Side-chain swaps in a nanobody against a YlxQ family protein

The target is a YlxQ family RNA-binding protein from Alkalicoccus, or possibly one domain of it.

Target sequence: MNSKQKSLIGLMLRAGALIMGEELAVKAIQTKKAKAVIISKDASENTLKKISDKCNYYKVPLIQTGDRYEIGEALGKEARVVLALTDKGFAEAFMKHEVKSAE

Starting nanobody (125 residues): EVQLVESGGGLVQPGGSLRLSCAASGVDSDNSAMGWFRQAPGKGREFVATHLRVSWIDRTNYADSVKGRFTISRDNAGNSVYLQMNSLRAEDTAVYYCLFRPLLRSSPSEKTNYWGQGTQVTVSS

Backbone model:
């Protein structure tokens, strides 16, 4: 995750546009509140499979980036593995910076 | 299996034009980004242009260094991406790589990025 993306997820949290946690993210995917989902690169195989299957079924973009500690730090929280982005504008801005990365 | 086949590289004089093509197979081009990166000798890969297509976004983005000179396009099916490069300069000399980035994953083991082998563009007198 680059510094722009870290700043964006901090803004999303303050704006109420971010859902944290695997179970709440799954609910956000199923109810179409999630416009995109972030999953850390260090997610377990089981978590990645579960989130990937839900995102694929409901046609929600899934971005794998960062590790759980850098995500938590950017939010001022403990380690976080799964985030759901609920605002289209924020989700677009995050994906713009992701697709510009070679990594 | 995802495969990307690049073509259109070559030697061109400053001010000239080239058109790069990238044909993707084994892809679902909806809900993905496709685009171009480049790597000059002794440098890392740098972003050139992307086309991001998901159900609620259809957006192109360009590096500042190529805006107004390069145009990215995608065919109707979205499985091929093109880069029209006009007003070429010596600093555009690089290996150009096609990128496919799926945003809907068919399995947990699917890669986050798929790269072509690259095509050389050389701008020299």
């Amino acid at each position: 995750m680059n510094s722009k993306q870290k700043s964006l997820i901090g803004l999303m949290l303050r704006a109420g546009a971010l859902i944290m946690g695997e179970e709440l993210a799954v609910k956000a995917i199923q109810t179409k509140k999630a416009k995109a989902v972030i999953i850390s690169k260090d997610a377990s195989e089981n978590t990645l499979k579960k989130i990937s299957d839900k995102c694929n079924y409901y046609k929600v973009p899934l971005i794998q980036t960062g590790d759980r500690y850098e995500i938590g730090e950017a939010l001022g929280k403990e380690a976080r593995v799964v985030l759901a982005l609920t605002d289209k504008g924020f989700a677009e801005a995050f994906m713009k910076h992701e697709v510009k990365s070679a990594e | 299996e995802v495969q990307l086949v690049e073509s259109g590289g070559g030697l061109v004089q400053p001010g000239g034009s080239l058109r790069l093509s990238c044909a993707a197979s084994g892809v679902d081009s909806d809900n993905s980004a496709m685009g171009w990166f480049r790597q000059a000798p002794g440098k890392g890969r740098e972003f050139v242009a992307t086309h991001l297509r998901v159900s609620w976004i259809d957006r192109t983005n360009y590096a500042d260094s190529v805006k107004g000179r390069f145009t990215i396009s995608r065919d109707n099916a979205g499985n091929s991406v093109y880069l029209q490069m006009n007003s070429l300069r010596a600093e555009d000399t690089a290996v150009y790589y096609c990128l496919f980035r799926p945003l809907l994953r068919s399995s947990p083991s699917e890669k986050t990025n798929y790269w072509g082998q690259g095509t050389q563009v050389t701008v020299s007198s």

The site combines two helices, the strands around target K35 and L62, a loop at K59 to P61, and the C-terminal tail. Both chains are numbered sequentially, without an antibody numbering scheme. All structures and binding outcomes here are computed, not measured. Each mutant is made from and compared with the template, the best design so far.

1. N113->Y changes a CDR3 residue that only grazes target A102 and E103. Carrying this swap, the binder is predicted to bind like the template. The tyrosine hydrogen-bonds to target E98, including its backbone, and rests on A102. Contacts come and go elsewhere too, with no net benefit, and the swap is not kept.

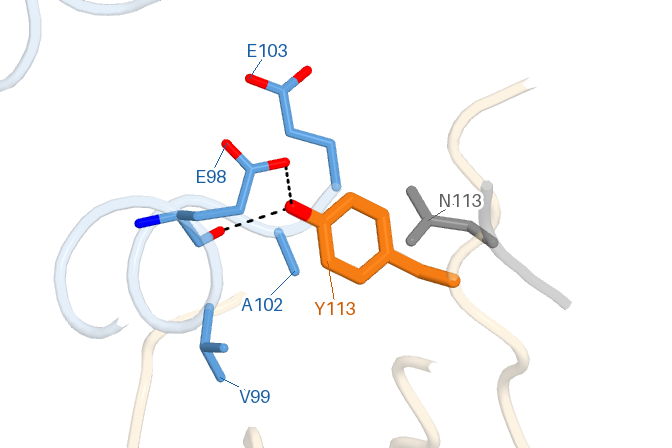
N113->Y near target E98, V99, A102 and E103, with the old side chain gray, the new one orange and target residues blue. Throughout, dashed lines are the polar contacts of just the one model drawn; the text follows the consensus of the predictions, so the two can differ.

2. W56->H replaces a CDR2 tryptophan that lies against target K35, K88, A91, E92 and M95. One would expect this mutant to bind far more weakly than the template. The pose shifts, the histidine hydrogen-bonds to target N56 instead, and binder L103 trades its backbone pairing with target L62 for Q64. The smaller, more polar ring probably cannot cover the surface that anchors the tryptophan.

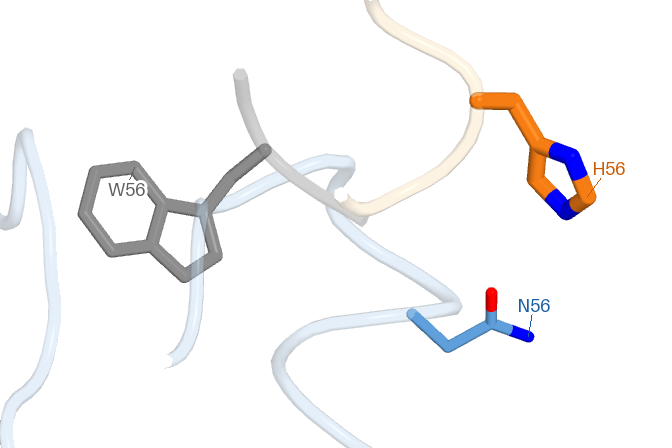
W56->H and target N56, with the old binder laid onto the new pose.

3. L103->H alters a CDR3 leucine that sits on target P61 and forms a backbone hydrogen bond with L62. Relative to the template, the swap makes the predicted interaction weaker. The backbone bond survives but the proline contact does not, suggesting that a nonpolar side chain suits this spot better.

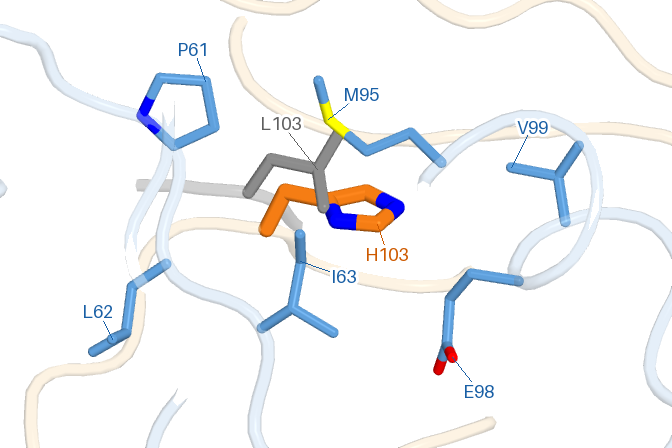
L103->H among target P61, L62, I63, M95, E98 and V99.

4. R59->L removes a CDR2 arginine that forms a salt bridge with target E92. In silico, affinity declines relative to the template. Leucine still touches E92, and binder L52 and V54 reach target M95, but this packing apparently cannot replace the charge pair.

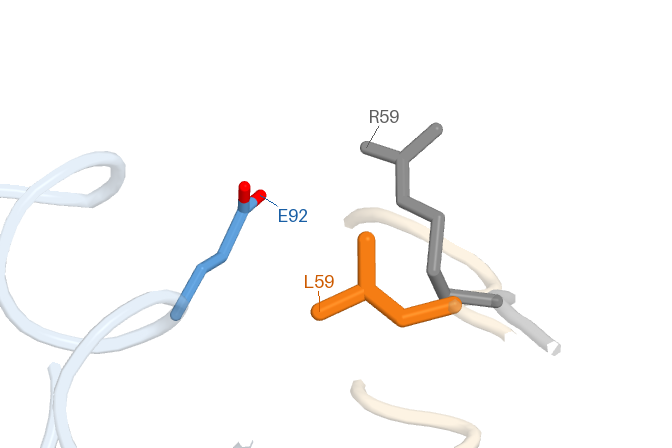
R59->L beside target E92.

5. L99->E puts an acid at a CDR3 position with no steady target contact. The binder bearing it is predicted to stick better than the template. The glutamate merely brushes target V99 and S101, so contacts do not explain the gain. This mutant becomes the template.

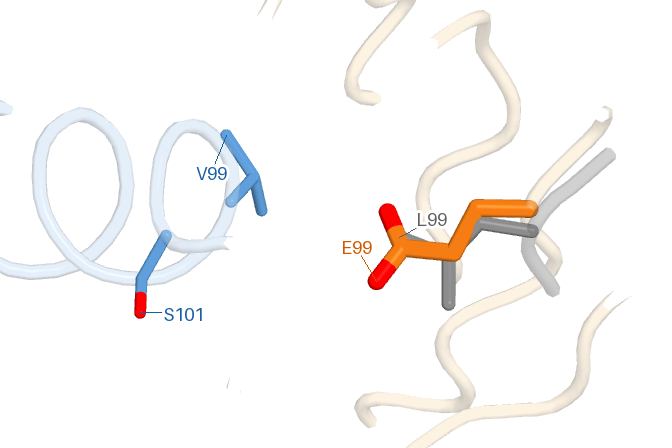
L99->E near target V99 and S101.

6. T50->D, V54->L and P108->K come together. In the template, binder T50 touches target V99, V54 in CDR2 touches P61, and P108 in CDR3 touches L48 and K49. This triple mutant is predicted to be a far weaker binder, and it has no reliable modelled pose. An aspartate against a valine could be costly, as could losing the proline's rigidity, but no single swap can be blamed.

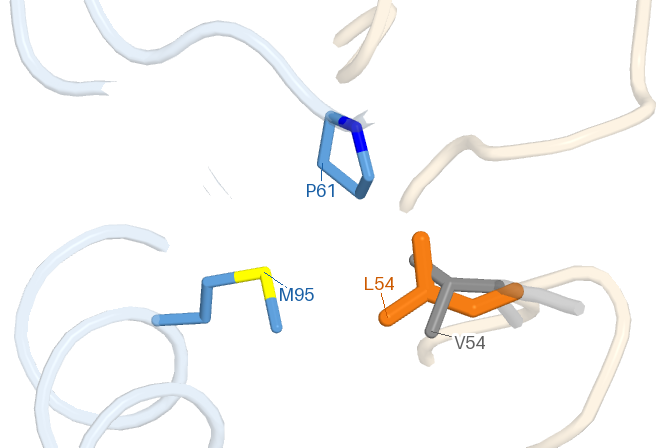
V54->L with target P61 and M95, the mutant laid onto the earlier design's pose.

7. I57->L moves the branch point of a CDR2 side chain that rests on target E92. With this swap, the binder is predicted to bind better than the template. Leucine keeps the E92 contact, and binder L52 now meets target M95. The new shape may let the loop settle more closely against the helix. The swap is carried forward.

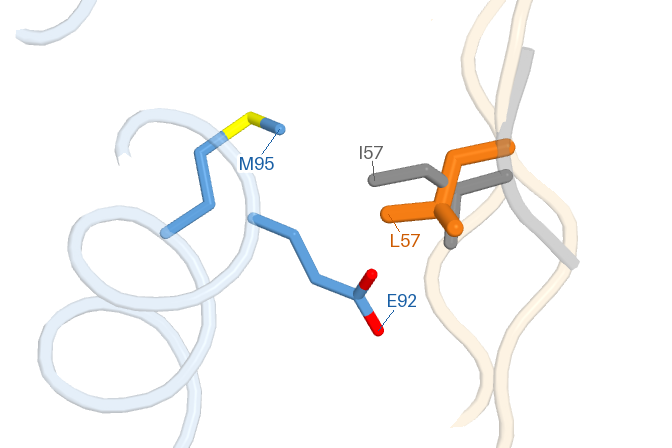
I57->L beside target E92 and M95.

8. W56->E returns to the CDR2 tryptophan, which covers target K35, K88, A91, E92 and M95 and here also hydrogen-bonds to the K35 backbone. One would expect far weaker binding than the template's. No dependable pose emerges, despite two target lysines that might attract an acid. Together with the histidine result, this suggests that the patch needs a broad, largely nonpolar ring.

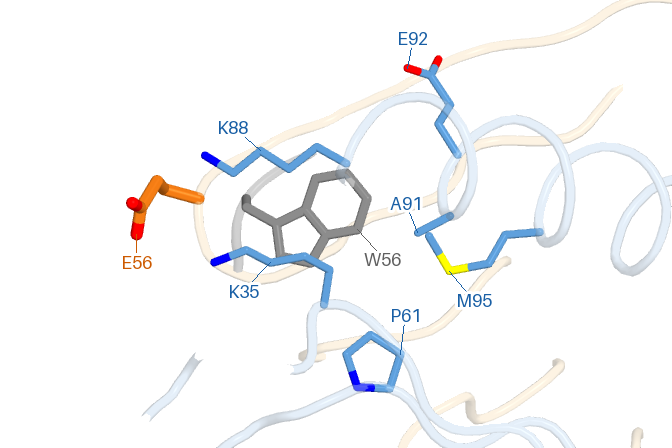
W56->E with target K35, P61, K88, A91, E92 and M95, the mutant laid onto the earlier design's pose.

9. E110->Q neutralizes a CDR3 residue that has no lasting contact with the target. Relative to the template, it strengthens the predicted interaction. The glutamine stays clear of the target too, but the backbone of binder R105 gains a hydrogen bond to target N56, while binder P108 leaves L48 and K49. The benefit may be indirect, through a change in the loop's shape. This mutant is the new template.

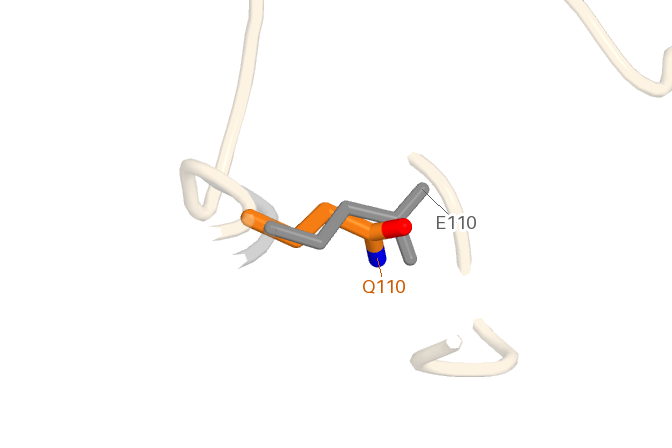
E110->Q, with no target residue close enough to be drawn.

10. N31->W enlarges a CDR1 residue that just reaches target K59. Computed affinity declines relative to the template. The tryptophan lies against target K59 and P61, so the added contact does not account for the loss. Its bulk may be awkward beside this loop.

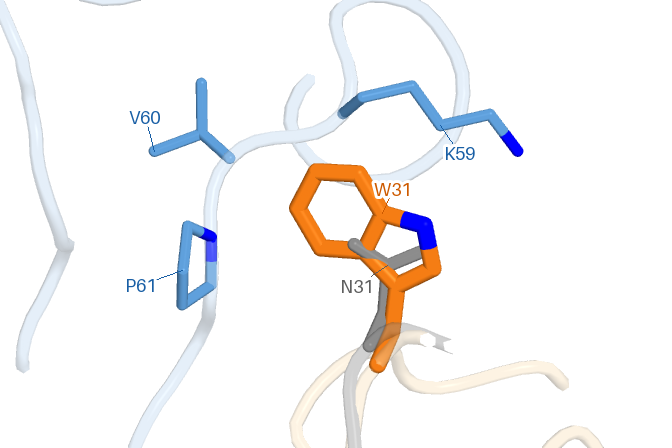
N31->W beside target K59, V60 and P61.

11. R59->L, S106->L and N113->T are combined. Binder R59 forms the salt bridge with target E92, while in CDR3, S106 grazes target N56 and N113 hydrogen-bonds to the E103 backbone. The binder bearing all three is predicted to stick far worse than the template. The swaps at 106 and 113 preserve those contacts, but L59 scarcely reaches target E92 and K96, and binder L103 comes off P61. The lost salt bridge probably contributes, since R59->L alone was unfavorable, though the other swaps may add to the cost.

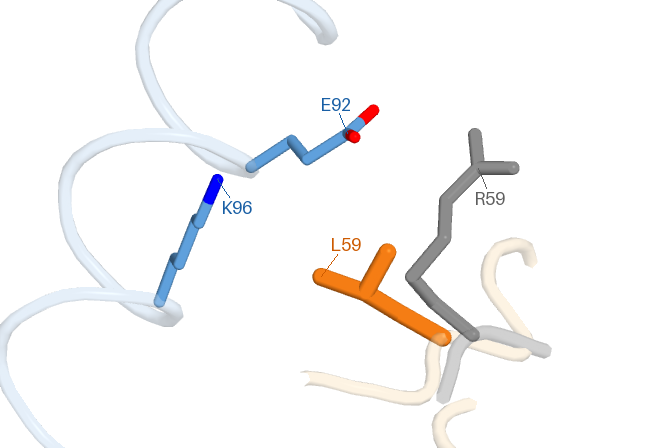
R59->L near target E92 and K96.

12. L57->F places an aromatic ring where the CDR2 leucine contacts target E92. This mutant is expected to be a weaker binder than the template. Phenylalanine touches both target E92 and M95, while the framework residue N61 loses target K96. With leucine favored over both isoleucine and phenylalanine, shape seems to matter more here than size.

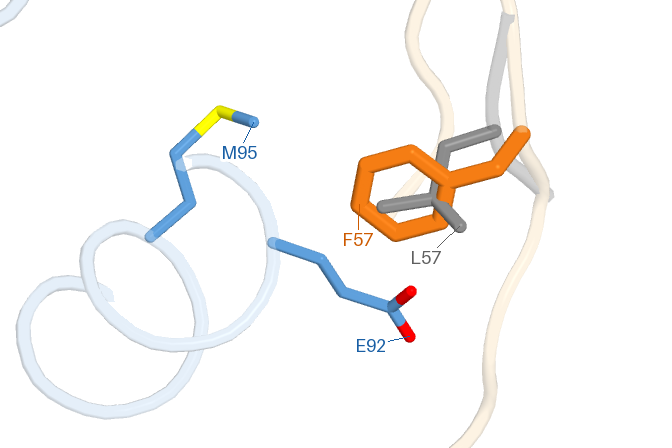
L57->F beside target E92 and M95.

13. R105->I changes a CDR3 arginine that lies along target L48, S52 and L62, with its backbone bonded to N56. Carrying isoleucine, the binder is predicted to bind like the template. All these contacts persist and target Q64 is added, so the charge appears dispensable. Elsewhere, binder D30 forms a salt bridge with target K59, and binder N31 gains P61 as L103 loses it. The template is unchanged.

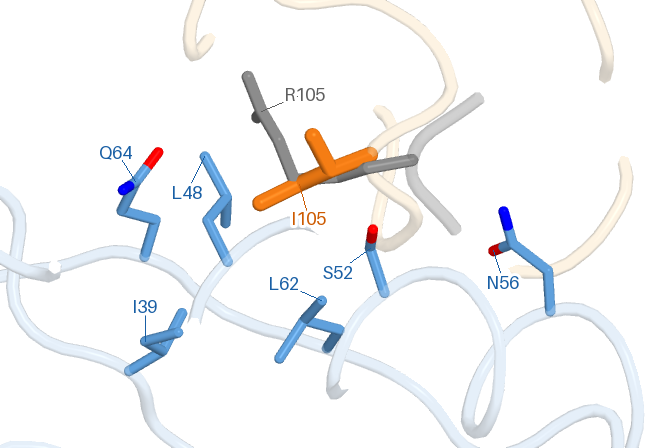
R105->I among target I39, L48, S52, N56, L62 and Q64.

14. S55->K replaces a CDR2 serine that hydrogen-bonds to the backbone of target K59. One would expect this mutant to bind about as tightly as the template. The bond is lost and the new lysine makes only glancing contact with K59, suggesting that the bond contributes little. The serine stays.

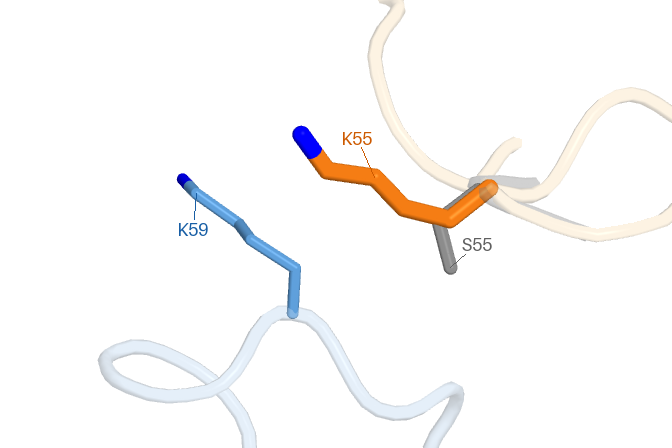
S55->K near target K59.

15. S55->A strips the hydroxyl from the same serine, the partner of the target K59 backbone. Relative to the template, the predicted interaction is neither stronger nor weaker. Alanine also only skims K59. The position seems to tolerate both long and short side chains, and the template again stands.

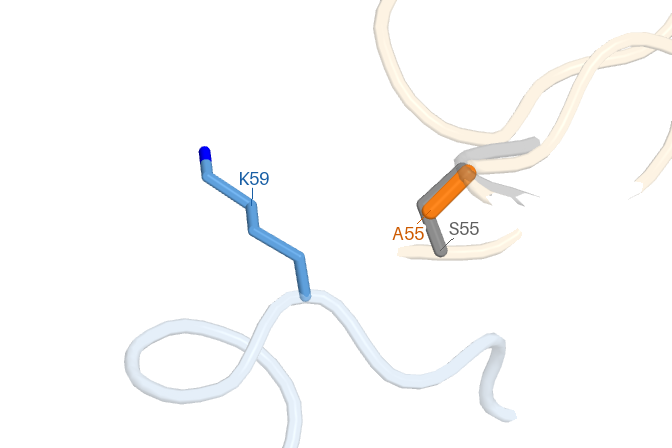
S55->A near target K59.

16. N31->L, E99->L and R105->I are made together. Binder N31 lightly touches target K59, binder E99 brushes V99 and S101, and binder R105 lies on L48, S52 and L62 with a backbone bond to N56. In silico, affinity improves over the template, and all three swaps are kept. Binder L31 covers target K59, V60 and P61, the restored L99 meets A102, and I105 retains N56 and L62 while adding Q64. Binder D30 again pairs with target K59. Leucine may fit the target's loop better than tryptophan did, but no swap can take sole credit: R105->I alone was neutral, and glutamate was earlier favored at 99.

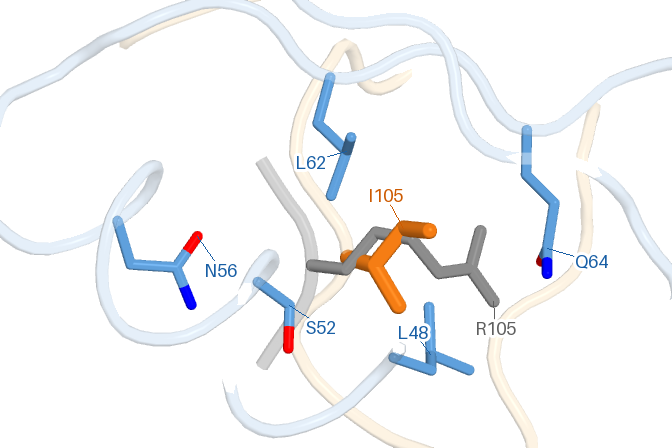
R105->I among target L48, S52, N56, L62 and Q64.

This last mutant is the best design overall. It differs from the start by N31->L, I57->L, R105->I and E110->Q, has a confidently modelled interface, and is predicted to bind far better.

Final sequence: EVQLVESGGGLVQPGGSLRLSCAASGVDSDLSAMGWFRQAPGKGREFVATHLRVSWLDRTNYADSVKGRFTISRDNAGNSVYLQMNSLRAEDTAVYYCLFRPLLISSPSQKTNYWGQGTQVTVSS

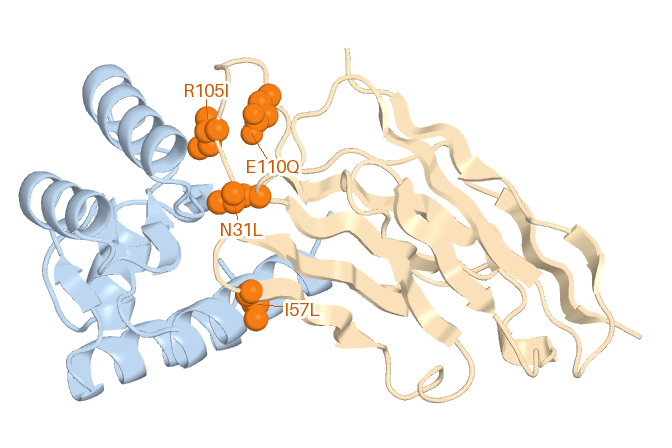
The final complex, with the target pale blue, the binder pale orange and side chains that differ from the start as orange spheres.

The predictions favor a binder anchored by CDR2, with tryptophan at 56 spanning target K35, K88, A91, E92 and M95, arginine at 59 pairing with E92, and leucine at 57 beside it. In CDR3, they favor leucine over histidine at 103, whose backbone pairs with target L62, and accept arginine or isoleucine at 105. Neutral glutamine is preferred to glutamate at 110, although it makes no steady contact. The best model also places binder L31 on the target's K59 to P61 loop, pairs D30 with K59 and R101 with E98, and lays framework F37, F47 and W115 along the tail, though none of these was tested alone. Binder position 55 is permissive, and 99 shows no settled preference. The predictions argue against smaller polar residues at 56, losing the charge at 59, bulky aromatics at 31 or 57, and the combined swaps at 50, 54 and 108.